The binder covers an exposed strand of FabZ and the largely hydrophobic patch beside it. FabZ, here from Bacillales, is a 3-hydroxyacyl-ACP dehydratase of fatty acid synthesis. All structures and binding outcomes described here are computed, and none comes from an assay.

The target sequence is: MRLSSNEVRSLLPQDYPFVFVDSVLDYEIHDHITCLKNVSFNEWFFPGHFPDNPVFPGILLIEGMCQSIILLNKLSMGKTEDAKKKIFLFTAIKKARFLDTVKPGDQVIYKCRFIRLIDHAIFAEAEAMVGDKVVAKAEIHGCMSD

The starting binder, 75 residues long, is: GDSKKIIARFLSKFKYGKYNVTVTINIKSADPDENEYDYEVTITATSDEDDEEERREALKAGRELAILILMELIQ

Folding the sequences together gives this model.
């Protein structure tokens, strides 16, 4: 099951320039999601990160994981008016590791999976991959607002 | 757990509309041998006058600031 860039943007509460998922490649509601981010040299942060050495910021890989988890949660809740009004507020990024760099021209694949869902709390594990390499990984904790 | 050492603490405050926004970031060593860290982020927005939509936007702005702060700390 796939989502286009327009569908992704319609589901995410974030707006330009803080959208870091281009599309959804596959998902299973209540379980896992696989997302894509194409990394372009034109990204707004590259002039400052870093001059003459463009590197995709590690925290923005984590944000892409968070946005992938938001997408999975909203897809799992279905298309109700209540689902669109809820906000995901992350509280912790646990066991974060940055294993390799991401550069312009790379395609990042986010693979995210729910560990645990309790009432308003979400616990998920996530990886970012370029080709066969895991470039970042973390465990994301957060909650949906009322 | 609670035995993890706090490596750094950042506090930032700004105003968004009628809301005072506070962003707190604690960085803890989860496993220094694996270059593994925990990032605890607290964002609050308070005002004398409530406006749920403006508060939501204030919290989004706080979250964006937290990301920008962390960009300076993480490659």
């Amino acid at each position: 099951m796939r989502l286009s860039s327009n569908e992704v943007r319609s589901l995410l509460p974030q707006d330009y320039p803080f959208v870091f998922v281009d599309s959804v490649l596959d998902y299973e509601i209540h379980d896992h999601i696989t997302c894509l981010k194409n990394v372009s040299f034109n990204e707004w942060f590259f002039p400052g990160h870093f001059p003459d050495n463009p590197v995709f910021p590690g925290i923005l890989l984590i944000e892409g994981m968070c946005q992938s988890i938001i997408l999975l949660n909203k897809l799992s809740m279905g298309k109700t008016e209540d689902a669109k009004k809820k906000i995901f507020l992350f509280t912790a990024i646990k066991k974060a590791r940055f294993l390799d760099t991401v550069k312009p021209g790379d395609q990042v694949i986010y693979k995210c999976r729910f560990i645990r869902l309790i009432d308003h709390a979400i616990f998920a594990e996530a990886e970012a991959m370029v080709g066969d390499k895991v470039v970042a990984k973390a465990e994301i904790h957060g909650c949906m607002s009322d | 757990g609670d035995s993890k050492k706090i490596i750094a603490r950042f506090l930032s405050k700004f105003k968004y509309g009628k809301y005072n926004v506070t962003v707190t970031i604690n960085i803890k060593s989860a496993d220094p041998d694996e270059n593994e860290y925990d990032y605890e982020v607290t964002i609050t927005a308070t005002s004398d006058e409530d406006d749920e939509e403006e508060r939501r936007e204030a919290l989004k702005a706080g979250r964006e600031l937290a990301i920008l702060i962390l960009m300076e700390l993480i490659q």

The binder's third strand pairs with the target's strand around T91 to A96, while its helix lies across target F18, I59, E63 and F90. Each candidate is made from the best design so far, the incumbent, and compared with it.

The first edit is E to K at binder position 36, a third-strand glutamate resting against target K95 and R97. Is the candidate predicted to gain or lose affinity? It loses affinity, and no reliable bound arrangement emerges. A positive charge beside two positive target side chains probably brings repulsion.

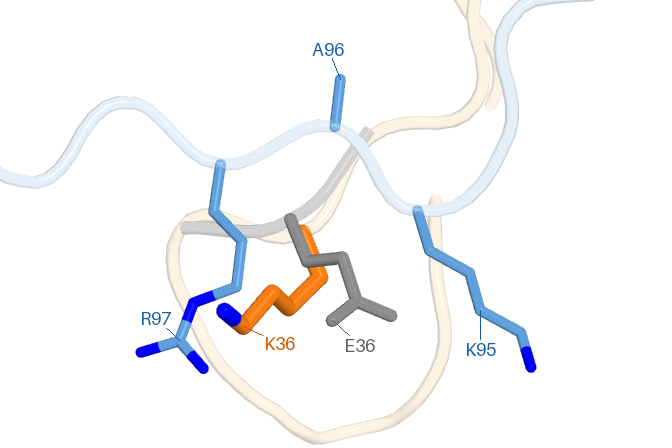
E to K at position 36, overlaid on the earlier pose near target K95 and R97, with the old side chain gray, the new one orange and target residues blue. In every panel, a dashed line is a polar contact in that particular model; the description keeps to bonds found in a majority of the models.

Now take Y to K at position 39, E to I at 64 and L to F at 70. The strand's Y39 pairs with target I93 and leans on I93 and A96, while the helix's E64 and L70 touch target F18 and I59 respectively. Is this candidate predicted to be at least as good as the incumbent? No, it falls short, and its placement is uncertain. Lysine may suit the nonpolar site poorly, or phenylalanine may crowd it, but the edits cannot be judged separately.

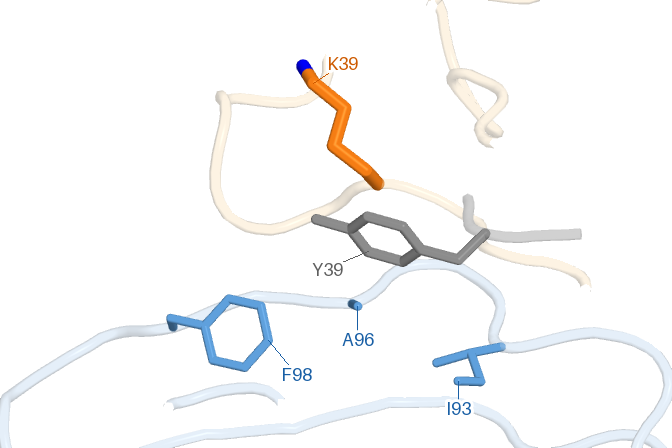
Y to K at position 39, overlaid on the earlier pose near target I93, A96 and F98.

E to K at position 36 returns, with I to K at 67 and Q to K at 75. Binder E36 lies against target K95 and R97, I67 against F18, I59 and E63, and the terminal Q75 forms a backbone hydrogen bond with G58. Is the prediction better, worse or a tie? Worse, without a dependable pose. The edit at 36 is harmful even alone, so the cost of putting a charge on the hydrophobic patch at 67 remains unknown.

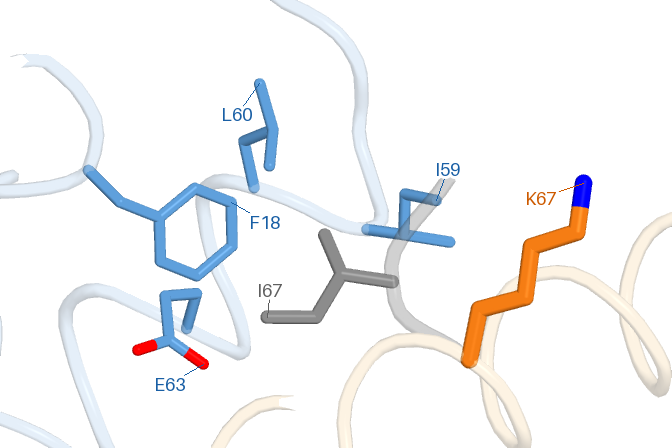
I to K at position 67, with target F18, I59, L60 and E63.

Binder K60, in the helix, only grazes target P13. Does K to L at position 60 push predicted affinity up or down? Up, and this candidate becomes the incumbent. Leucine settles against P13, although binder I74 loses touch with target G58 and I59. A nonpolar side chain is probably a better partner for the proline ring than a flexible, charged one.

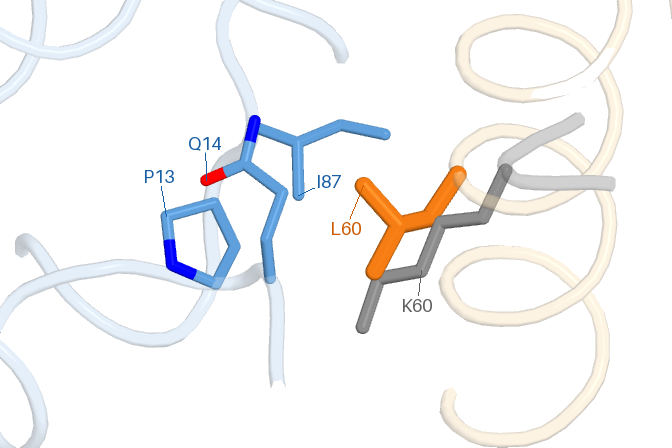
K to L at position 60, with target P13, Q14 and I87.

The helix's R63 forms a salt bridge with target E63 and rests on F90. After R to H at position 63, how does predicted binding compare with the incumbent's? It is comparable, so arginine stays. Histidine hydrogen-bonds to target E63 and touches L89 and F90, while backbone bonds shift along the binder's strand. A hydrogen bond and ring packing can apparently stand in for the salt bridge.

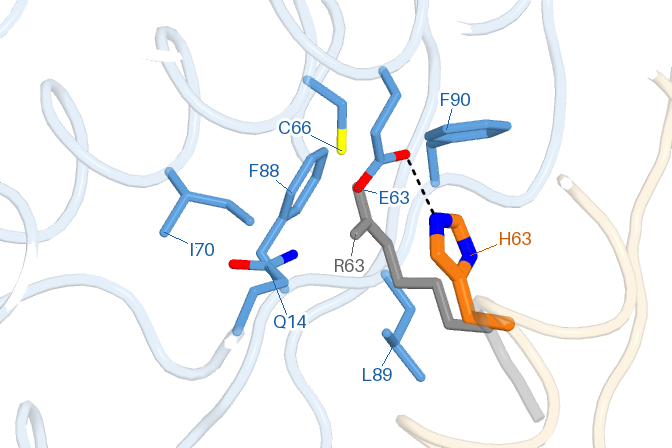
R to H at position 63, with target E63, L89 and F90.

In the incumbent, E36 touches target K95 and R97 and forms a salt bridge with R97. Does E to D at position 36 gain or lose predicted affinity? It loses affinity, and the binder cannot be placed with confidence. Aspartate keeps the charge but is one carbon shorter, which suggests that reach matters as well.

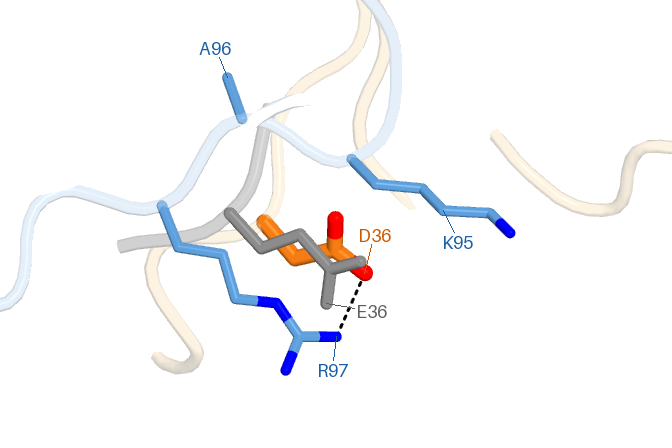
E to D at position 36, with target K95, A96 and R97.

Next is Y to V at position 39, where tyrosine pairs its backbone with target I93 and lies on I93 and A96. Is the candidate predicted to match the incumbent at least? Yes, it surpasses it and takes its place. The backbone bond survives, but the side-chain packing goes, as does binder L68's contact with target W44. The contacts do not explain the gain, though valine favors strands and its small size may ease the fit.

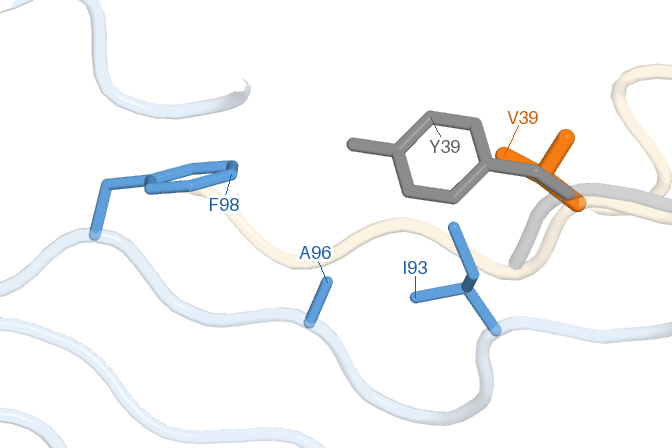
Y to V at position 39, with target I93, A96 and F98.

Binder E52 sits in the helix with no lasting target contact. Is E to L at position 52 predicted to be better, worse or a tie? A tie, and the edit is dropped. Leucine finds no steady partner either, so its hydrophobic surface seems to have nothing to cover.

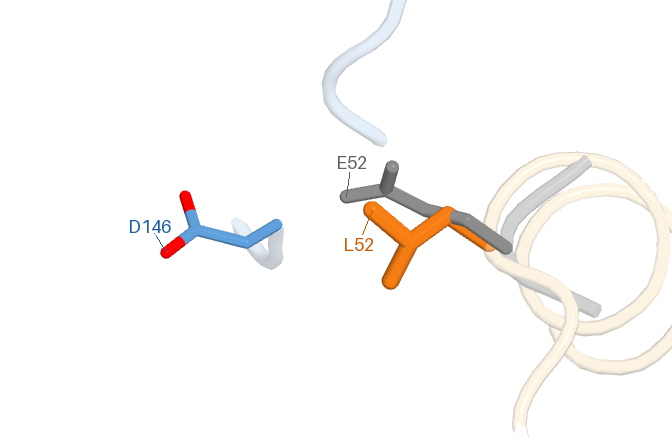
E to L at position 52, with target D146.

The helix's L59 rests on target L89. Does L to E at position 59 move predicted affinity up or down? Neither, it seems, and leucine stays. Glutamate still touches L89, perhaps through its carbon stem while its charge stays in water.

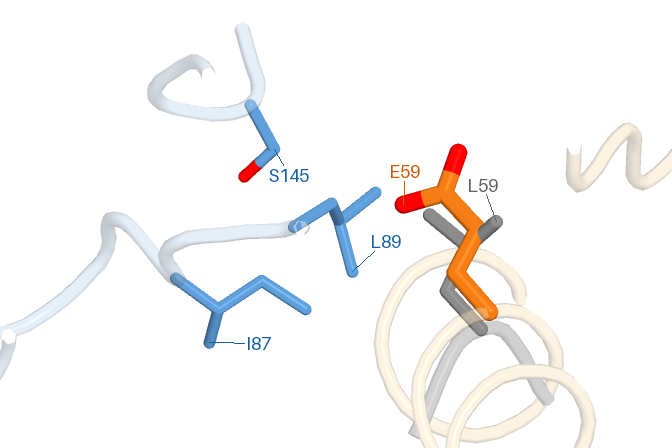
L to E at position 59, with target I87, L89 and S145.

On the strand, binder D38 lies against target K94 and hydrogen-bonds to the backbone of K95. Following D to S at position 38, how does the candidate compare? It is predicted to bind better and becomes the incumbent. Serine keeps the hydrogen bond and gives up the K94 contact, while binder V39 now packs against target I93 and binder I67 against target I59. A small, neutral side chain may let strand and helix sit closer.

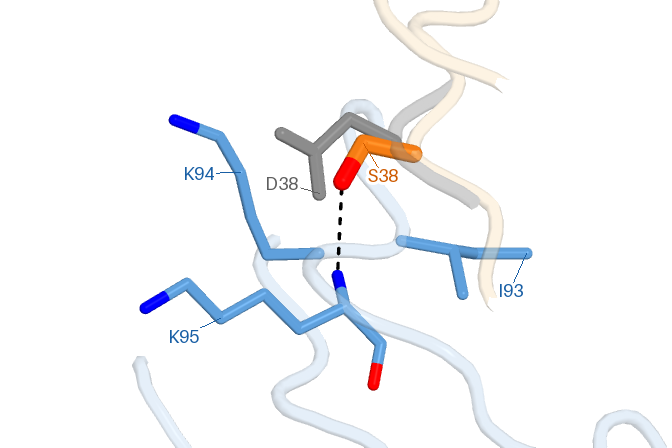
D to S at position 38, with target I93, K94 and K95.

Consider Y to D at position 37, S to Y at 38 and R to Y at 63. Binder Y37 pairs with target K95 and A96 and rests on F98, and S38 bonds to K95's backbone. Binder R63 forms its salt bridge with target E63, bonds to F88's backbone and touches F90. Is affinity predicted to rise or fall? It falls sharply, leaving no trustworthy pose. Aspartate is a poor strand former and tyrosine is bulky for position 38, so strand pairing may suffer, but no single edit can be blamed.

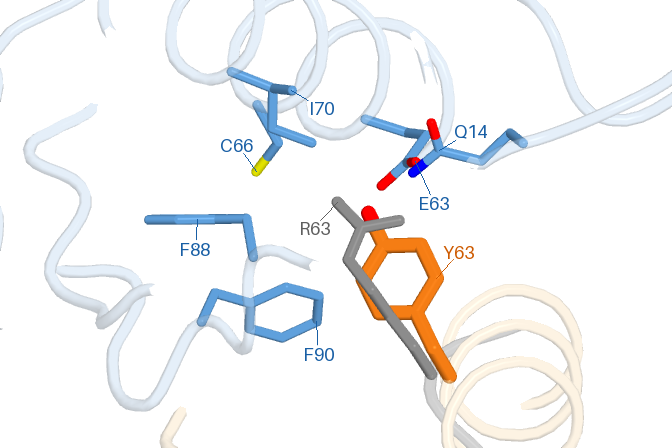
R to Y at position 63, overlaid on the earlier pose near target E63, F88 and F90.

Binder N35, early in the third strand, pairs its backbone with target F98 and leans on that residue. With N to R at position 35, is the candidate predicted to equal the incumbent or better it? It matches it, and asparagine stays. Arginine keeps both interactions, as might be expected where much of the contact runs through the backbone.

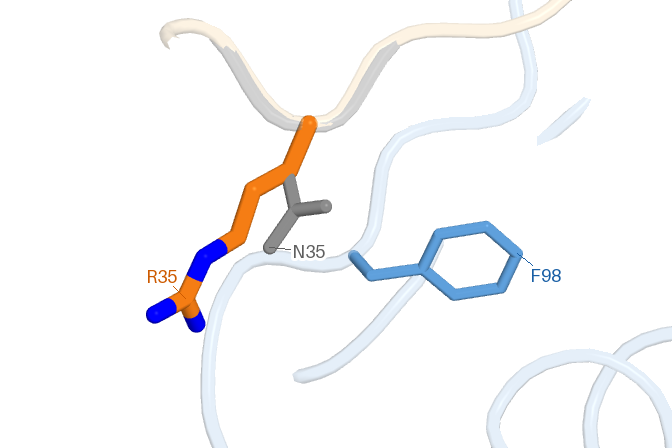
N to R at position 35, with target F98.

Farther along, binder V41 touches target F90 and pairs with T91. Is V to T at position 41 better, worse or a tie in the prediction? A tie, so valine remains. The similarly shaped threonine keeps both contacts and adds a hydrogen bond to F90's backbone, which may only repay the cost of taking its hydroxyl out of water.

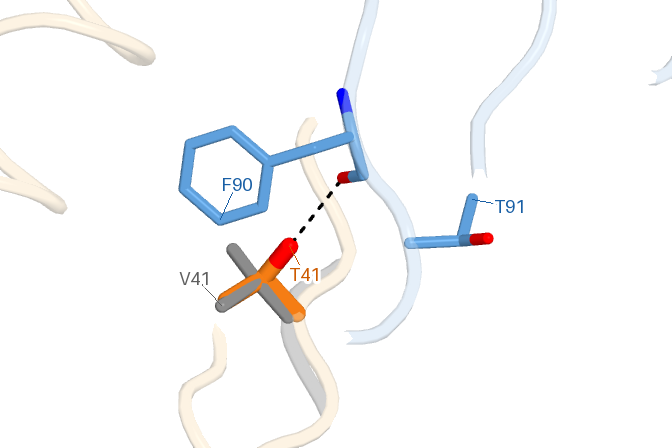
V to T at position 41, with target F90 and T91.

Binder V39 now both pairs with target I93 and packs against it. Does V to I at position 39 send predicted affinity up or down? Down. The backbone bond holds but the packing disappears, while binder V41 loses target F90 and binder I67 loses target I59 and F90. Since tyrosine also trails valine here, the site probably has little room for extra bulk.

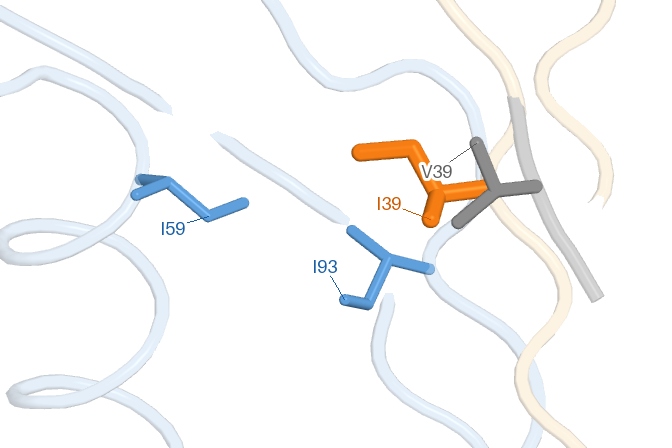
V to I at position 39, with target I59 and I93.

Another candidate combines E to M at position 34, Y to L at 37 and R to Y at 63. The loop's E34 forms a salt bridge with target R97, Y37 pairs with K95 and A96 and touches F98, and R63 engages target E63, F88 and F90. How does its predicted binding compare? It is worse than the incumbent's. Methionine makes no steady contact, leucine keeps only the pairing, and binder N35 also lets go of target F98. Tyrosine at 63 hydrogen-bonds to target E63 and touches L89 and F90. New contacts with target K94 and F50 apparently cannot offset the losses around R97 and F98, though the edits' shares are unknown.

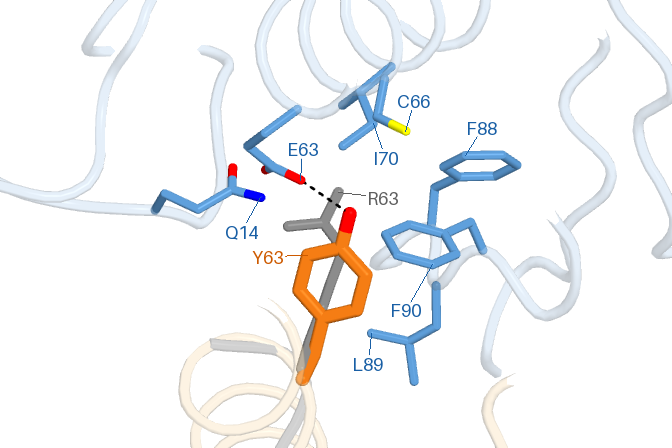
R to Y at position 63, with target E63, L89 and F90.

The strand's E40 only brushes target T91 and A92. Is E to D at position 40 expected to gain or lose affinity? It loses affinity, even though aspartate forms a salt bridge with target K94. The contacts do not account for this, but aspartate's lower preference for strands might.

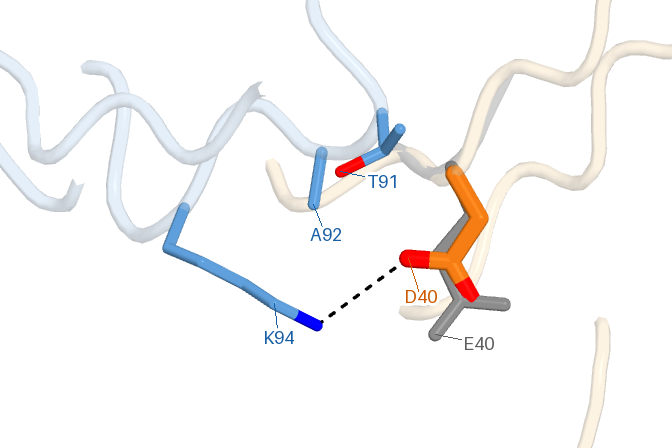
E to D at position 40, with target T91, A92 and K94.

Binder E36 still lies against target K95 and R97. With E to Y at position 36, is the candidate predicted to reach the incumbent's level? No, it falls far short and has no convincing pose. With lysine, aspartate and tyrosine all doing worse, this site seems to need glutamate's combination of length and negative charge.

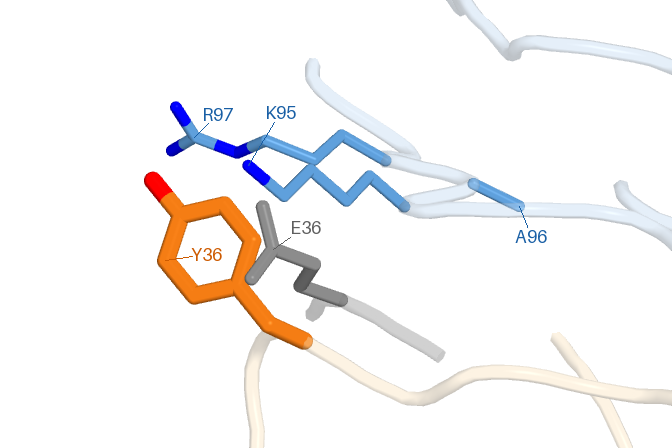
E to Y at position 36, overlaid on the earlier pose near target K95, A96 and R97.

Now come D to E at position 33, V to I at 41 and R to H at 63. The loop's D33 has no steady partner, V41 meets target F90 and T91, and R63 engages target E63, F88 and F90. Is the prediction better, worse or a tie? Better, and all three edits pass into the incumbent. Binder E33 stays free, I41 keeps valine's contacts, and H63 hydrogen-bonds to target E63 while packing against it and F90. Isoleucine and histidine may fit well together around F90, but histidine alone ties in an earlier design and the others are not tested singly, so the credit cannot be assigned.

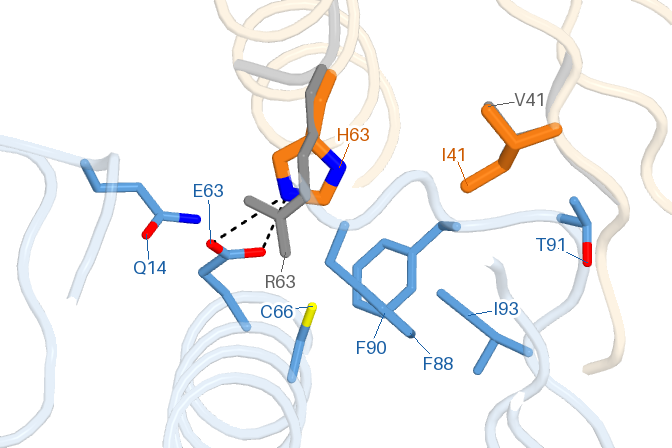
R to H at position 63 and V to I at 41, with target E63, F90 and T91.

Binder I6 lies in a loop with no steady hold on the target. Does I to V at position 6 push predicted affinity up or down? Neither, it seems, and isoleucine stays. Valine makes no lasting contact either, so removing a carbon probably leaves the interface alone.

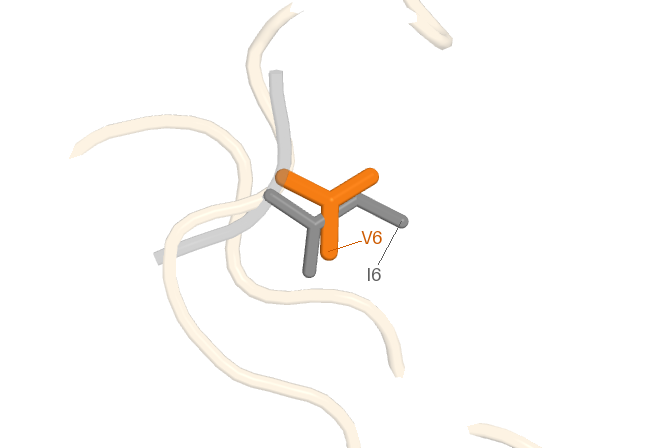
I to V at position 6, with no target residue near enough to be drawn.

The best design overall therefore carries E33, S38, V39, I41, L60 and H63. It is predicted to bind far better than the start, with a confidently modelled interface.

Its sequence is: GDSKKIIARFLSKFKYGKYNVTVTINIKSADPEENEYSVEITITATSDEDDEEERREALLAGHELAILILMELIQ

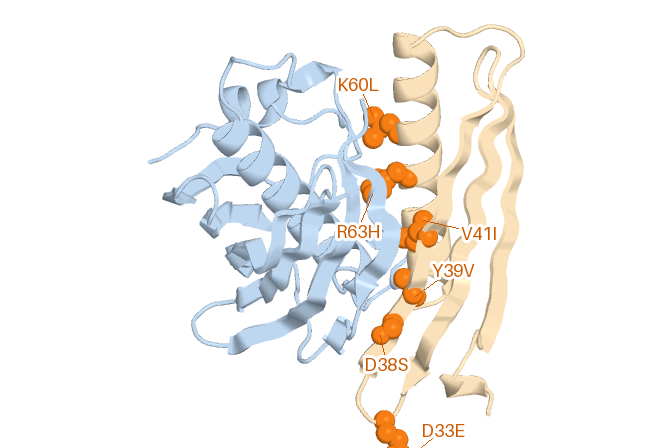
The final complex, with the target pale blue, the binder pale orange and side chains that differ from the start as orange spheres.

The predictions favor a binder whose strand, from position 35 to 41, pairs with the target between T91 and F98. Near target K95 and R97 they favor glutamate at 36, with E34 supplying a salt bridge and Y37 resting on target F98. The middle of the strand does best with small side chains, serine at 38 and valine at 39, followed by glutamate at 40 and a branched residue at 41 against target F90.

On the helix, they favor leucine at 60 against target P13, and histidine or arginine at 63 to bond with target E63. The binder's nonpolar I67, L68, L70 and M71 cover the patch formed by target F18, W44, P57, I59 and L60, although none is tested alone. Binder positions 6, 35, 52 and 59 tolerate the edits tried. The predictions argue against replacing E36, enlarging V39 or shortening E40, and against assuming that an added salt bridge or hydrogen bond means tighter binding.